# Designing a minibinder against a YbgC/FadM family thioesterase

The target was a YbgC/FadM family acyl-CoA thioesterase from Gammaproteobacteria. Its binding site combined a helix bearing aromatic and charged side chains with a neighbouring strand whose backbone was available for pairing.

Target sequence: MQGIVYYANYLKYLERARTEYFRFAGFEQGELIEKQGIAFAVRAIKVDYLKPAKFNDELLVITKVAEVKGASLIFHQTIVRAHSKHEIINKAVIKVACLDAQSMKVKAIPTLMIEQLT

Starting minibinder, 82 residues: MRYREQIERLLRDPEAREVVRRHLRAIENYQVDGERLRVVELRYDRRRGLLVVVFESEDGRRRVVIQIGAGEIFLLRFRLER

Backbone model:
């Protein structure tokens, strides 16, 4: 099994892509906490491991906000091997909740933020 | 072509304009681990409907490719290394 990615590492790739999704939309977690008093936390992850990735593969993580439910975002993420077929390696559904950074209670996502994320 | 000229060209392109305008601030302020990365390539891939942005660190050792479509699909592309 040499050259095959350990399955837990796929969660890291998925997390990195969500972090970049937020950053590219203009939202970094430290600034959200400090300036807006909110944080985002993962509440649920479902991952289907369909095919193994191998070292030296070029991977593409496709990230989409599939649904917004007031205080939560549902991400659909897919990892594909970046070649002509775009072979699917991994599919994930991830629920992220918006929280008050101090109390850690659920808080509605600001409307202007929803517009930038969708 | 210079970065500024490419931005202005893309803002006049009806296919690219919305995705460029929506993400321009993030492109110009992109950073990783507190290090701002500079844009070394910016283009619109008409066949795929994607804005393609390539960022590099000042020392050239860190490279990030981001591809963004108008339909809220966000792509992050990298080579898997040990």
């Amino acid at each position: 099994m040499q050259g095959i990615v350990y399955y837990a590492n796929y969660l890291k790739y998925l997390e990195r892509a969500r972090t970049e999704y937020f950053r590219f939309a203009g939202f970094e977690q430290g600034e959200l906490i400090e300036k807006q008093g909110i944080a985002f936390a993962v509440r649920a992850i479902k991952v289907d491991y369909l095919k193994p990735a191998k070292f030296n593969d070029e991977l593409l993580v496709i990230t989409k906000v599939a649904e917004v439910k007031g205080a939560s975002l549902i991400f659909h993420q897919t990892i594909v091997r970046a070649h002509s077929k775009h072979e699917i390696i991994n599919k994930a559904v991830i629920k992220v909740a918006c929280l008050d950074a101090q109390s850690m209670k659920v808080k509605a996502i600001p409307t202007l933020m929803i517009e930038q994320l969708t | 072509m210079r970065y500024r000229e490419q931005i202005e060209r893309l803002l006049r392109d009806p296919e690219a304009r919305e995705v460029v305008r929506r993400h321009l601030r993030a492109i110009e302020n992109y950073q990783v681990d507190g290090e701002r990365l500079r844009v070394v390539e910016l283009r619109y891939d008409r066949r795929r409907g994607l804005l393609v942005v390539v960022f590099e660190s000042e020392d050239g050792r860190r490279r990030v490719v981001i591809q963004i479509g108008a339909g809220e699909i966000f792509l992050l592309r990298f080579r898997l290394e040990r």

Initially, binder H23, A26, I27, Y30, F55, I66 and I68 gathered around target F24. The binder's fourth strand ran along the target strand, its F74, L76 and F78 making backbone hydrogen bonds to target T63, V61 and L59.

All structures and effects on binding were computational judgments from a prediction model, not measurements. Each trial made replacements in the reference, meaning the best design up to that point.

## Trial 1: A26S, Y30I, I68M, I73W

Together, A26S, Y30I, I68M and I73W greatly underperformed the start in silico and were dropped. The variant could not be placed reliably. Binder A26, Y30 and I68 had all touched target F24, and isoleucine could not reproduce the tyrosine's hydrogen bond to target E20. Tryptophan may also have crowded the target strand near I62 and T63.

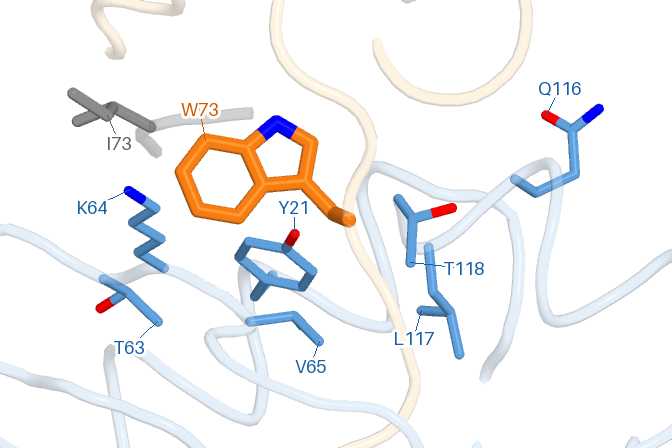
I73W laid onto the earlier pose near target Y21, T63 and K64, with the old side chain gray, the new one orange and target residues blue. Only one of the repeated predictions is pictured each time, with dashes for its possible hydrogen bonds; the text counts only contacts that most of the models share.

## Trial 2: E18R, E72V, I73L

E18R, E72V and I73L came out far ahead in the prediction and became the reference. The pose shifted: binder L73 took over from F74 both the backbone pairing with target T63 and the contacts with target E20, Y21 and F24. Binder V72 lay against target K64, while binder R22 and H23 gained hydrogen bonds to the backbones of target Q116 and F24. Position 18 made no lasting contact, so the new strand alignment was the likelier cause, although no replacement was tested alone.

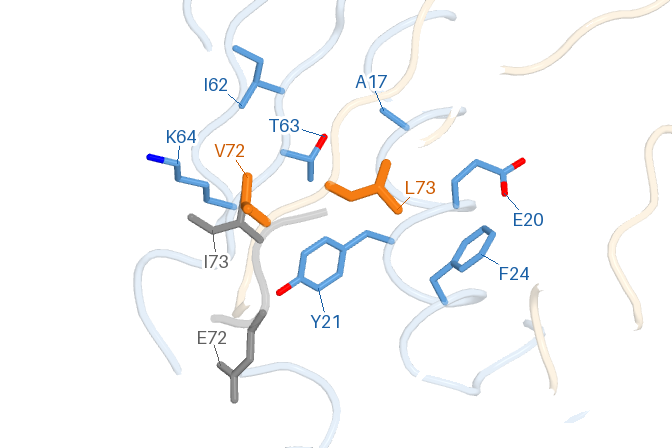
I73L and E72V, with the old binder laid onto the new pose, near target E20, Y21, F24 and K64.

## Trial 3: Y30F, I68A, L73F, L76T

Y30F, I68A, L73F and L76T were predicted to weaken binding greatly, so the reference stood. No dependable pose emerged. Phenylalanine lacked the hydroxyl that let binder Y30 bond with target R16 and E20. Alanine and threonine offered less hydrophobic surface to target F24 and L60, and a ring at binder position 73 may have fitted poorly.

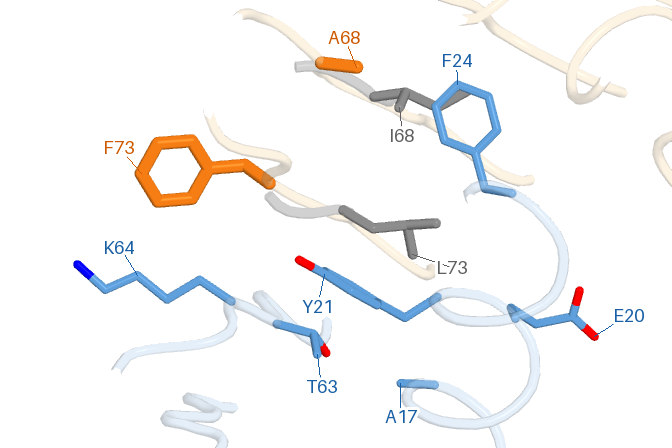
L73F and I68A near target E20, Y21, F24 and T63.

## Trial 4: A26W, V32E, V72R

The variant with A26W, V32E and V72R was far inferior by the score and was discarded. Its placement was uncertain. Small binder A26 had sat against target R23 and F24, where tryptophan plausibly lacked room. V72R also put a positive charge where valine had touched target K64.

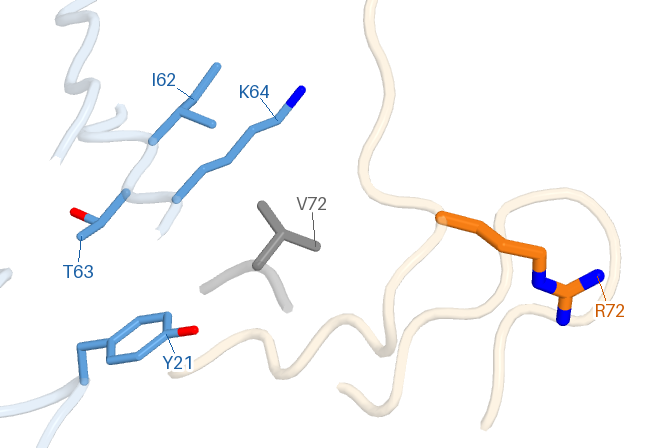
V72R laid onto the earlier pose near target Y21, I62 and K64.

## Trial 5: H23V, Q31W, F55Y, R79I

H23V, Q31W, F55Y and R79I were predicted to be strongly deleterious and were not kept. Without a trustworthy pose, only the old contacts offered clues. Valine could not keep the hydrogen bond from binder H23 to the backbone of target F24, and binder F55Y added a hydroxyl to the hydrophobic cluster around that residue.

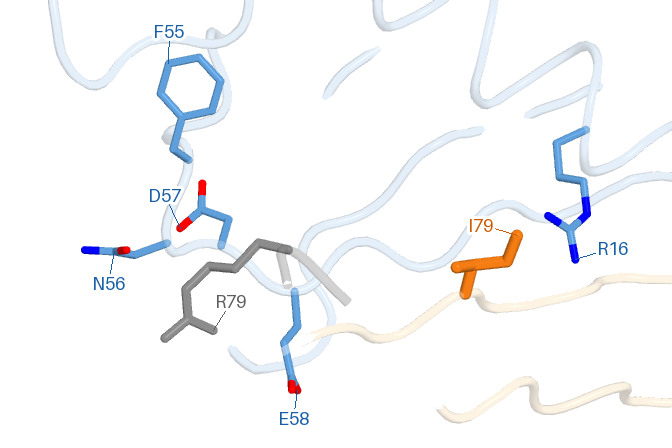
R79I laid onto the earlier pose near target F55, N56 and D57.

## Trial 6: R25Y, I27F, G71K, F74G

With R25Y, I27F, G71K and F74G, the design fell far behind in the prediction and was set aside. No clear binding arrangement was found. Glycine removed the side chain that had covered target L60 and I62 and may have loosened the binder strand. Lysine added bulk where binder G71 had skimmed target Y21 and T63.

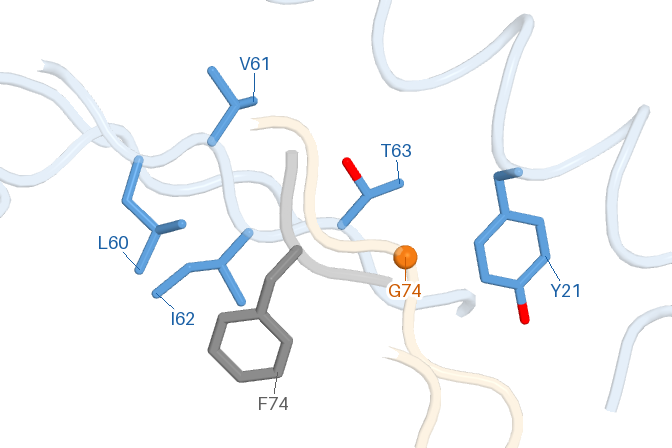
F74G laid onto the earlier pose near target L60, V61 and I62.

## Trial 7: V72N, R79Q

V72N and R79Q were predicted to be neutral, leaving the reference unchanged. Binder N72 and Q79 made hydrogen bonds to the backbones of target Q116 and N56. Meanwhile, binder F74 took back target E20 and Y21 from L73, and binder Y30 lost its packing against target R23. Gains and losses apparently cancelled.

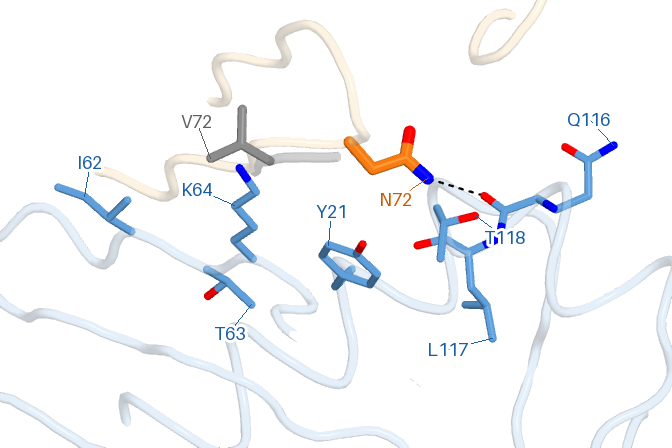
V72N near target Y21, K64 and Q116.

## Trial 8: R25S, A26Q, F74V

R25S, A26Q and F74V underperformed in silico and were dropped. Binder Q26 touched target F24 but no longer R23. Binder V74 only grazed the target strand, where phenylalanine had rested on L60 and I62. Binder L75 also lost target R16 and A17, and new backbone bonds from binder F78 and L80 seemingly did not compensate.

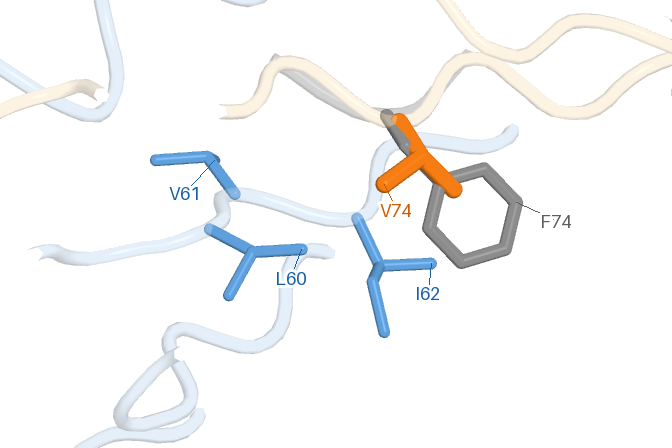
F74V beside target L60, V61 and I62.

## Trial 9: A70R, R79V

A70R and R79V were predicted to strengthen binding and were carried into the reference. Binder R79 had merely brushed target D57, whereas V79 paired with its backbone and nestled against target F55 and L59. Valine favors extended strands and suited these hydrophobic neighbours. Since binder R70 only skimmed target T118, valine probably mattered more, though the pair was not separated.

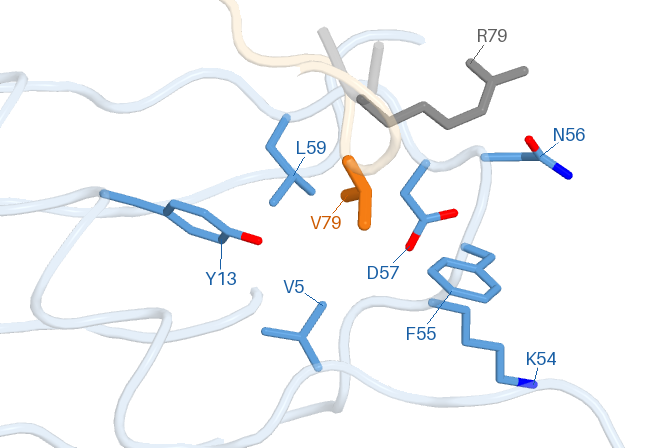
R79V among target Y13, F55, D57 and L59.

## Trial 10: Q31I, F55N, F78L, L80Y

By the score, Q31I, F55N, F78L and L80Y were far inferior, and the reference stayed. Binder N55 lost the contact that phenylalanine had made with target F24. Binder L78 reached only target N56, where the larger ring had also covered D57 and E58. Neither I31 nor Y80 of the binder held a contact, so lost aromatic packing was a plausible cause.

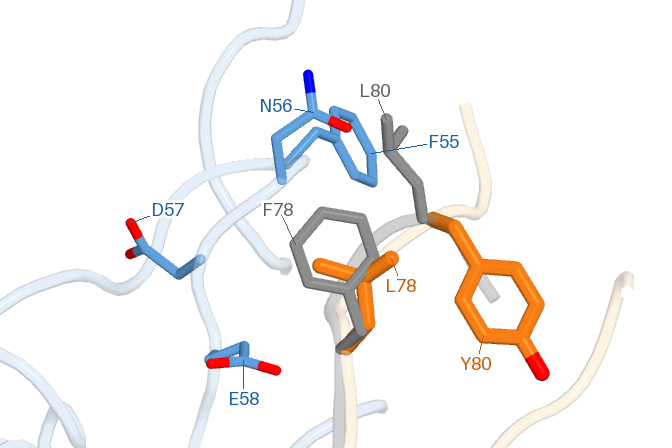
F78L and L80Y near target F55, N56, D57 and E58.

## Trial 11: G71I, L80Y

G71I and L80Y came out far behind in the prediction and were rejected. The model could not settle on a pose. Binder G71 had occupied a loop close to target Y21, T63 and K64, which may have needed glycine's small size or flexibility. Binder L80 had made only glancing contact with target F55.

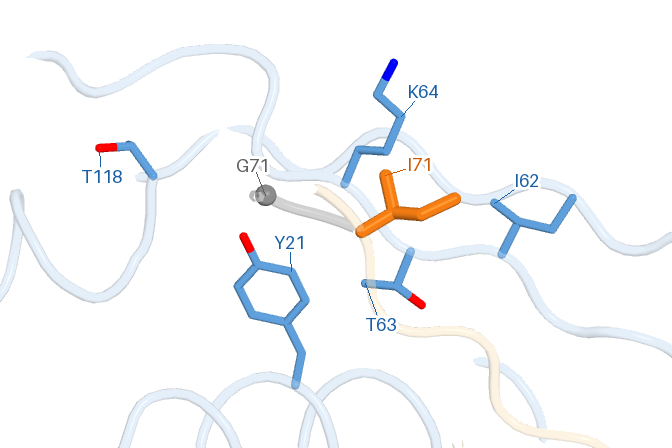
G71I laid onto the earlier pose near target Y21, T63 and K64.

## Trial 12: R70A, L73I, L76P, V79K

R70A, L73I, L76P and V79K greatly underperformed in silico and were not retained. The complex was poorly defined. Proline, replacing a leucine that had touched target L60, probably distorted the binder's pairing strand. The set also restored the starting residues at 70 and 73 and put a charge where valine had met target F55 and L59.

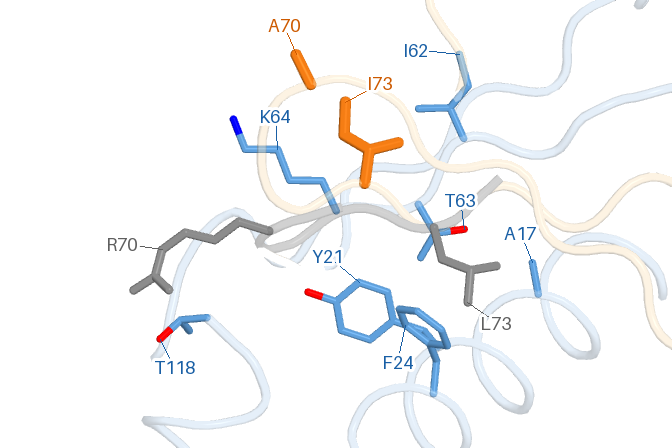
L73I and R70A near target Y21, F24, T63 and T118.

## Trial 13: H23Y, Y30N, R70L

The prediction rated H23Y, Y30N and R70L as strongly deleterious, and they were discarded. The binder adopted a different pose in which none of the new residues held on to the target. Losing the hydrogen bonds of binder H23 and Y30, along with their packing around target F24, could explain the move.

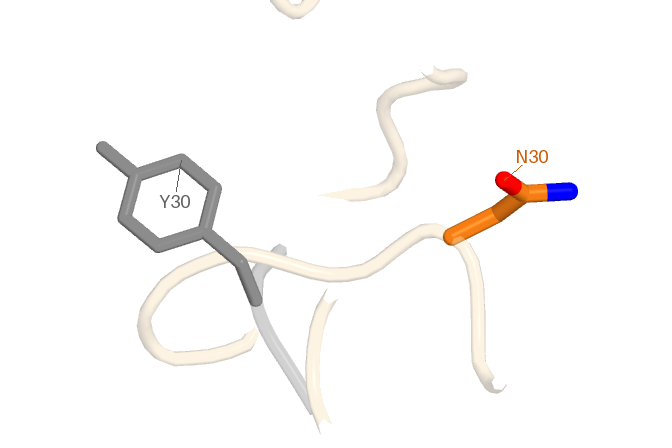
Y30N, with the old binder laid onto the new pose and no target residue close enough to be drawn.

## Trial 14: H23F, I27W, Y30D, F74S

H23F, I27W, Y30D and F74S were predicted to weaken binding sharply, so none was kept. There was no reliable pose to inspect. Aspartate placed a negative charge where binder Y30 had bonded to target E20, inviting repulsion. Phenylalanine could not supply histidine's hydrogen bond, and tryptophan may have crowded target F24.

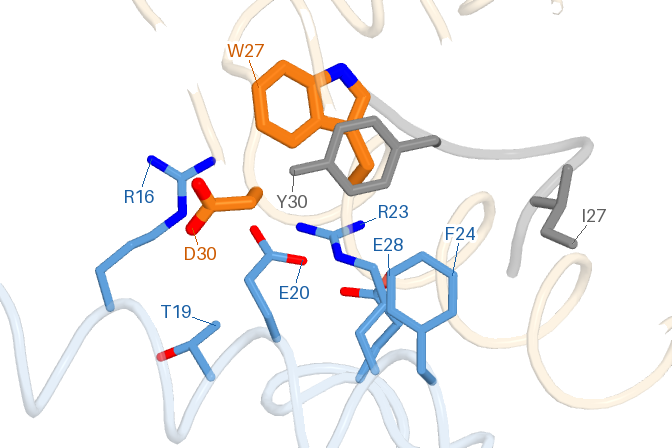
Y30D and I27W laid onto the earlier pose near target R16, E20, R23 and F24.

## Trial 15: V72R, R77K

V72R and R77K left the design far behind in the prediction and were dropped. Binder R72 hydrogen-bonded to the backbone of target T118, and binder K77 formed a salt bridge with target E58. However, the pose shifted, and binder R22, H23 and Y30 lost their hydrogen bonds to target Q116, F24 and R16. Attractive local contacts apparently cost more elsewhere.

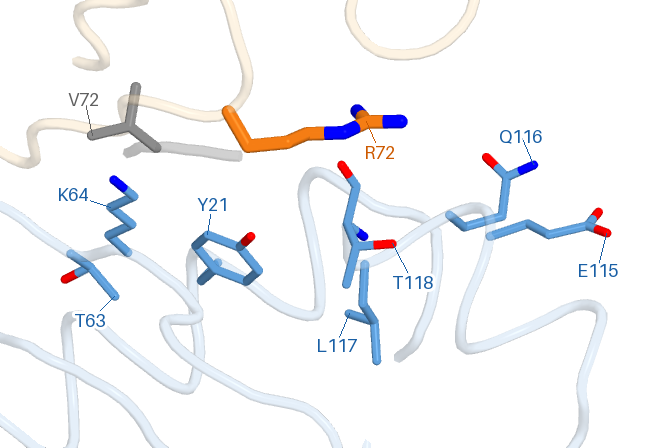
V72R near target K64, Q116 and T118.

## Trial 16: F74D, L75D

In silico, F74D and L75D underperformed by a wide margin, and the reference held. No convincing complex formed. Binder L75 had lain against target R16 and A17 while pairing with target V61, and burying a charge there would probably be costly. Adjacent aspartates also favor strands poorly and offered little to target L60 and I62.

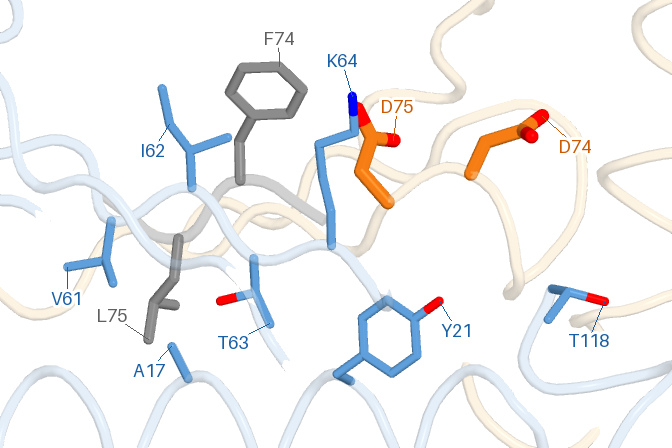
L75D and F74D laid onto the earlier pose near target A17, V61 and I62.

## Trial 17: I68V, F74E, L80Y, E81P

I68V, F74E, L80Y and E81P outperformed the reference in silico and were adopted. Binder P81 met target F55 and N56, where glutamate had made no stable contact. Binder V68 still touched target F24, and binder E74 still lay on target L60 and I62, presumably through its methylene groups. The backbone of binder G71 gained a hydrogen bond to target Y21, while binder V72 lost target K64.

No single replacement could be credited. Still, the tolerance of Y80 and E74 pointed toward G71I and L75D as the likelier problems in trials 11 and 16.

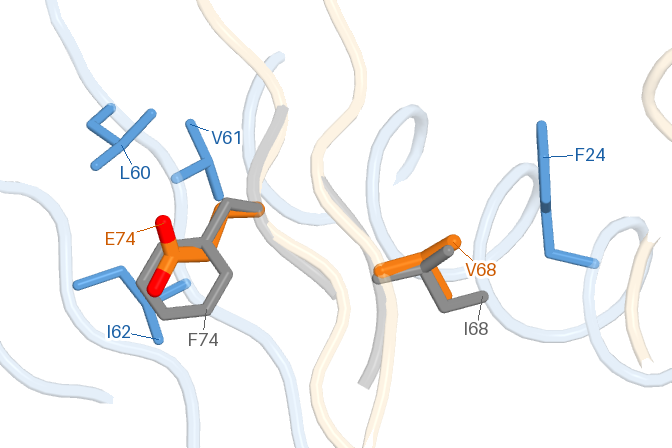
F74E and I68V near target F24, L60 and I62.

## The resulting design

The design from trial 17 was the overall best, far superior to the start by the score and with a confidently predicted interface. It carried E18R, I68V, A70R, E72V, I73L, F74E, R79V, L80Y and E81P.

Final sequence: MRYREQIERLLRDPEARRVVRRHLRAIENYQVDGERLRVVELRYDRRRGLLVVVFESEDGRRRVVIQVGRGVLELLRFVYPR

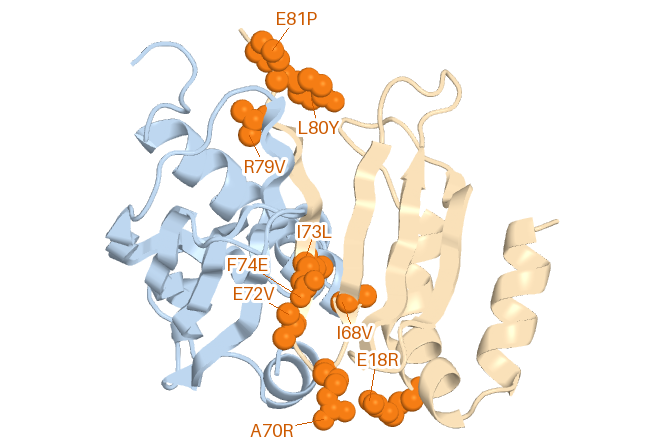
The whole final complex, with the target pale blue, the binder pale orange and side chains that differ from the start as orange spheres.

## What the target wanted from a binder

The predictions favored a close cluster around target F24: histidine at binder position 23, small alanine at 26, hydrophobic residues at 27, 55, 66 and 68, and tyrosine at 30 to hydrogen-bond with target R16 and E20. Every variant that altered binder H23, A26, Y30 or F55 fell behind, though always with other replacements present.

They also favored a binder strand pairing through L73, L75, R77 and V79 with target T63, V61, L59 and D57. Leucines suited the target helix, and valine suited the patch around target F55 and L59. Binder position 74 accepted phenylalanine or glutamate, whereas variants with shorter residues there scored lower.

The predictions argued against bulk at binder positions 26 and 71, arginine at 72, proline or aspartates within the pairing strand, and new polar contacts gained at the expense of the hydrogen bonds around target F24.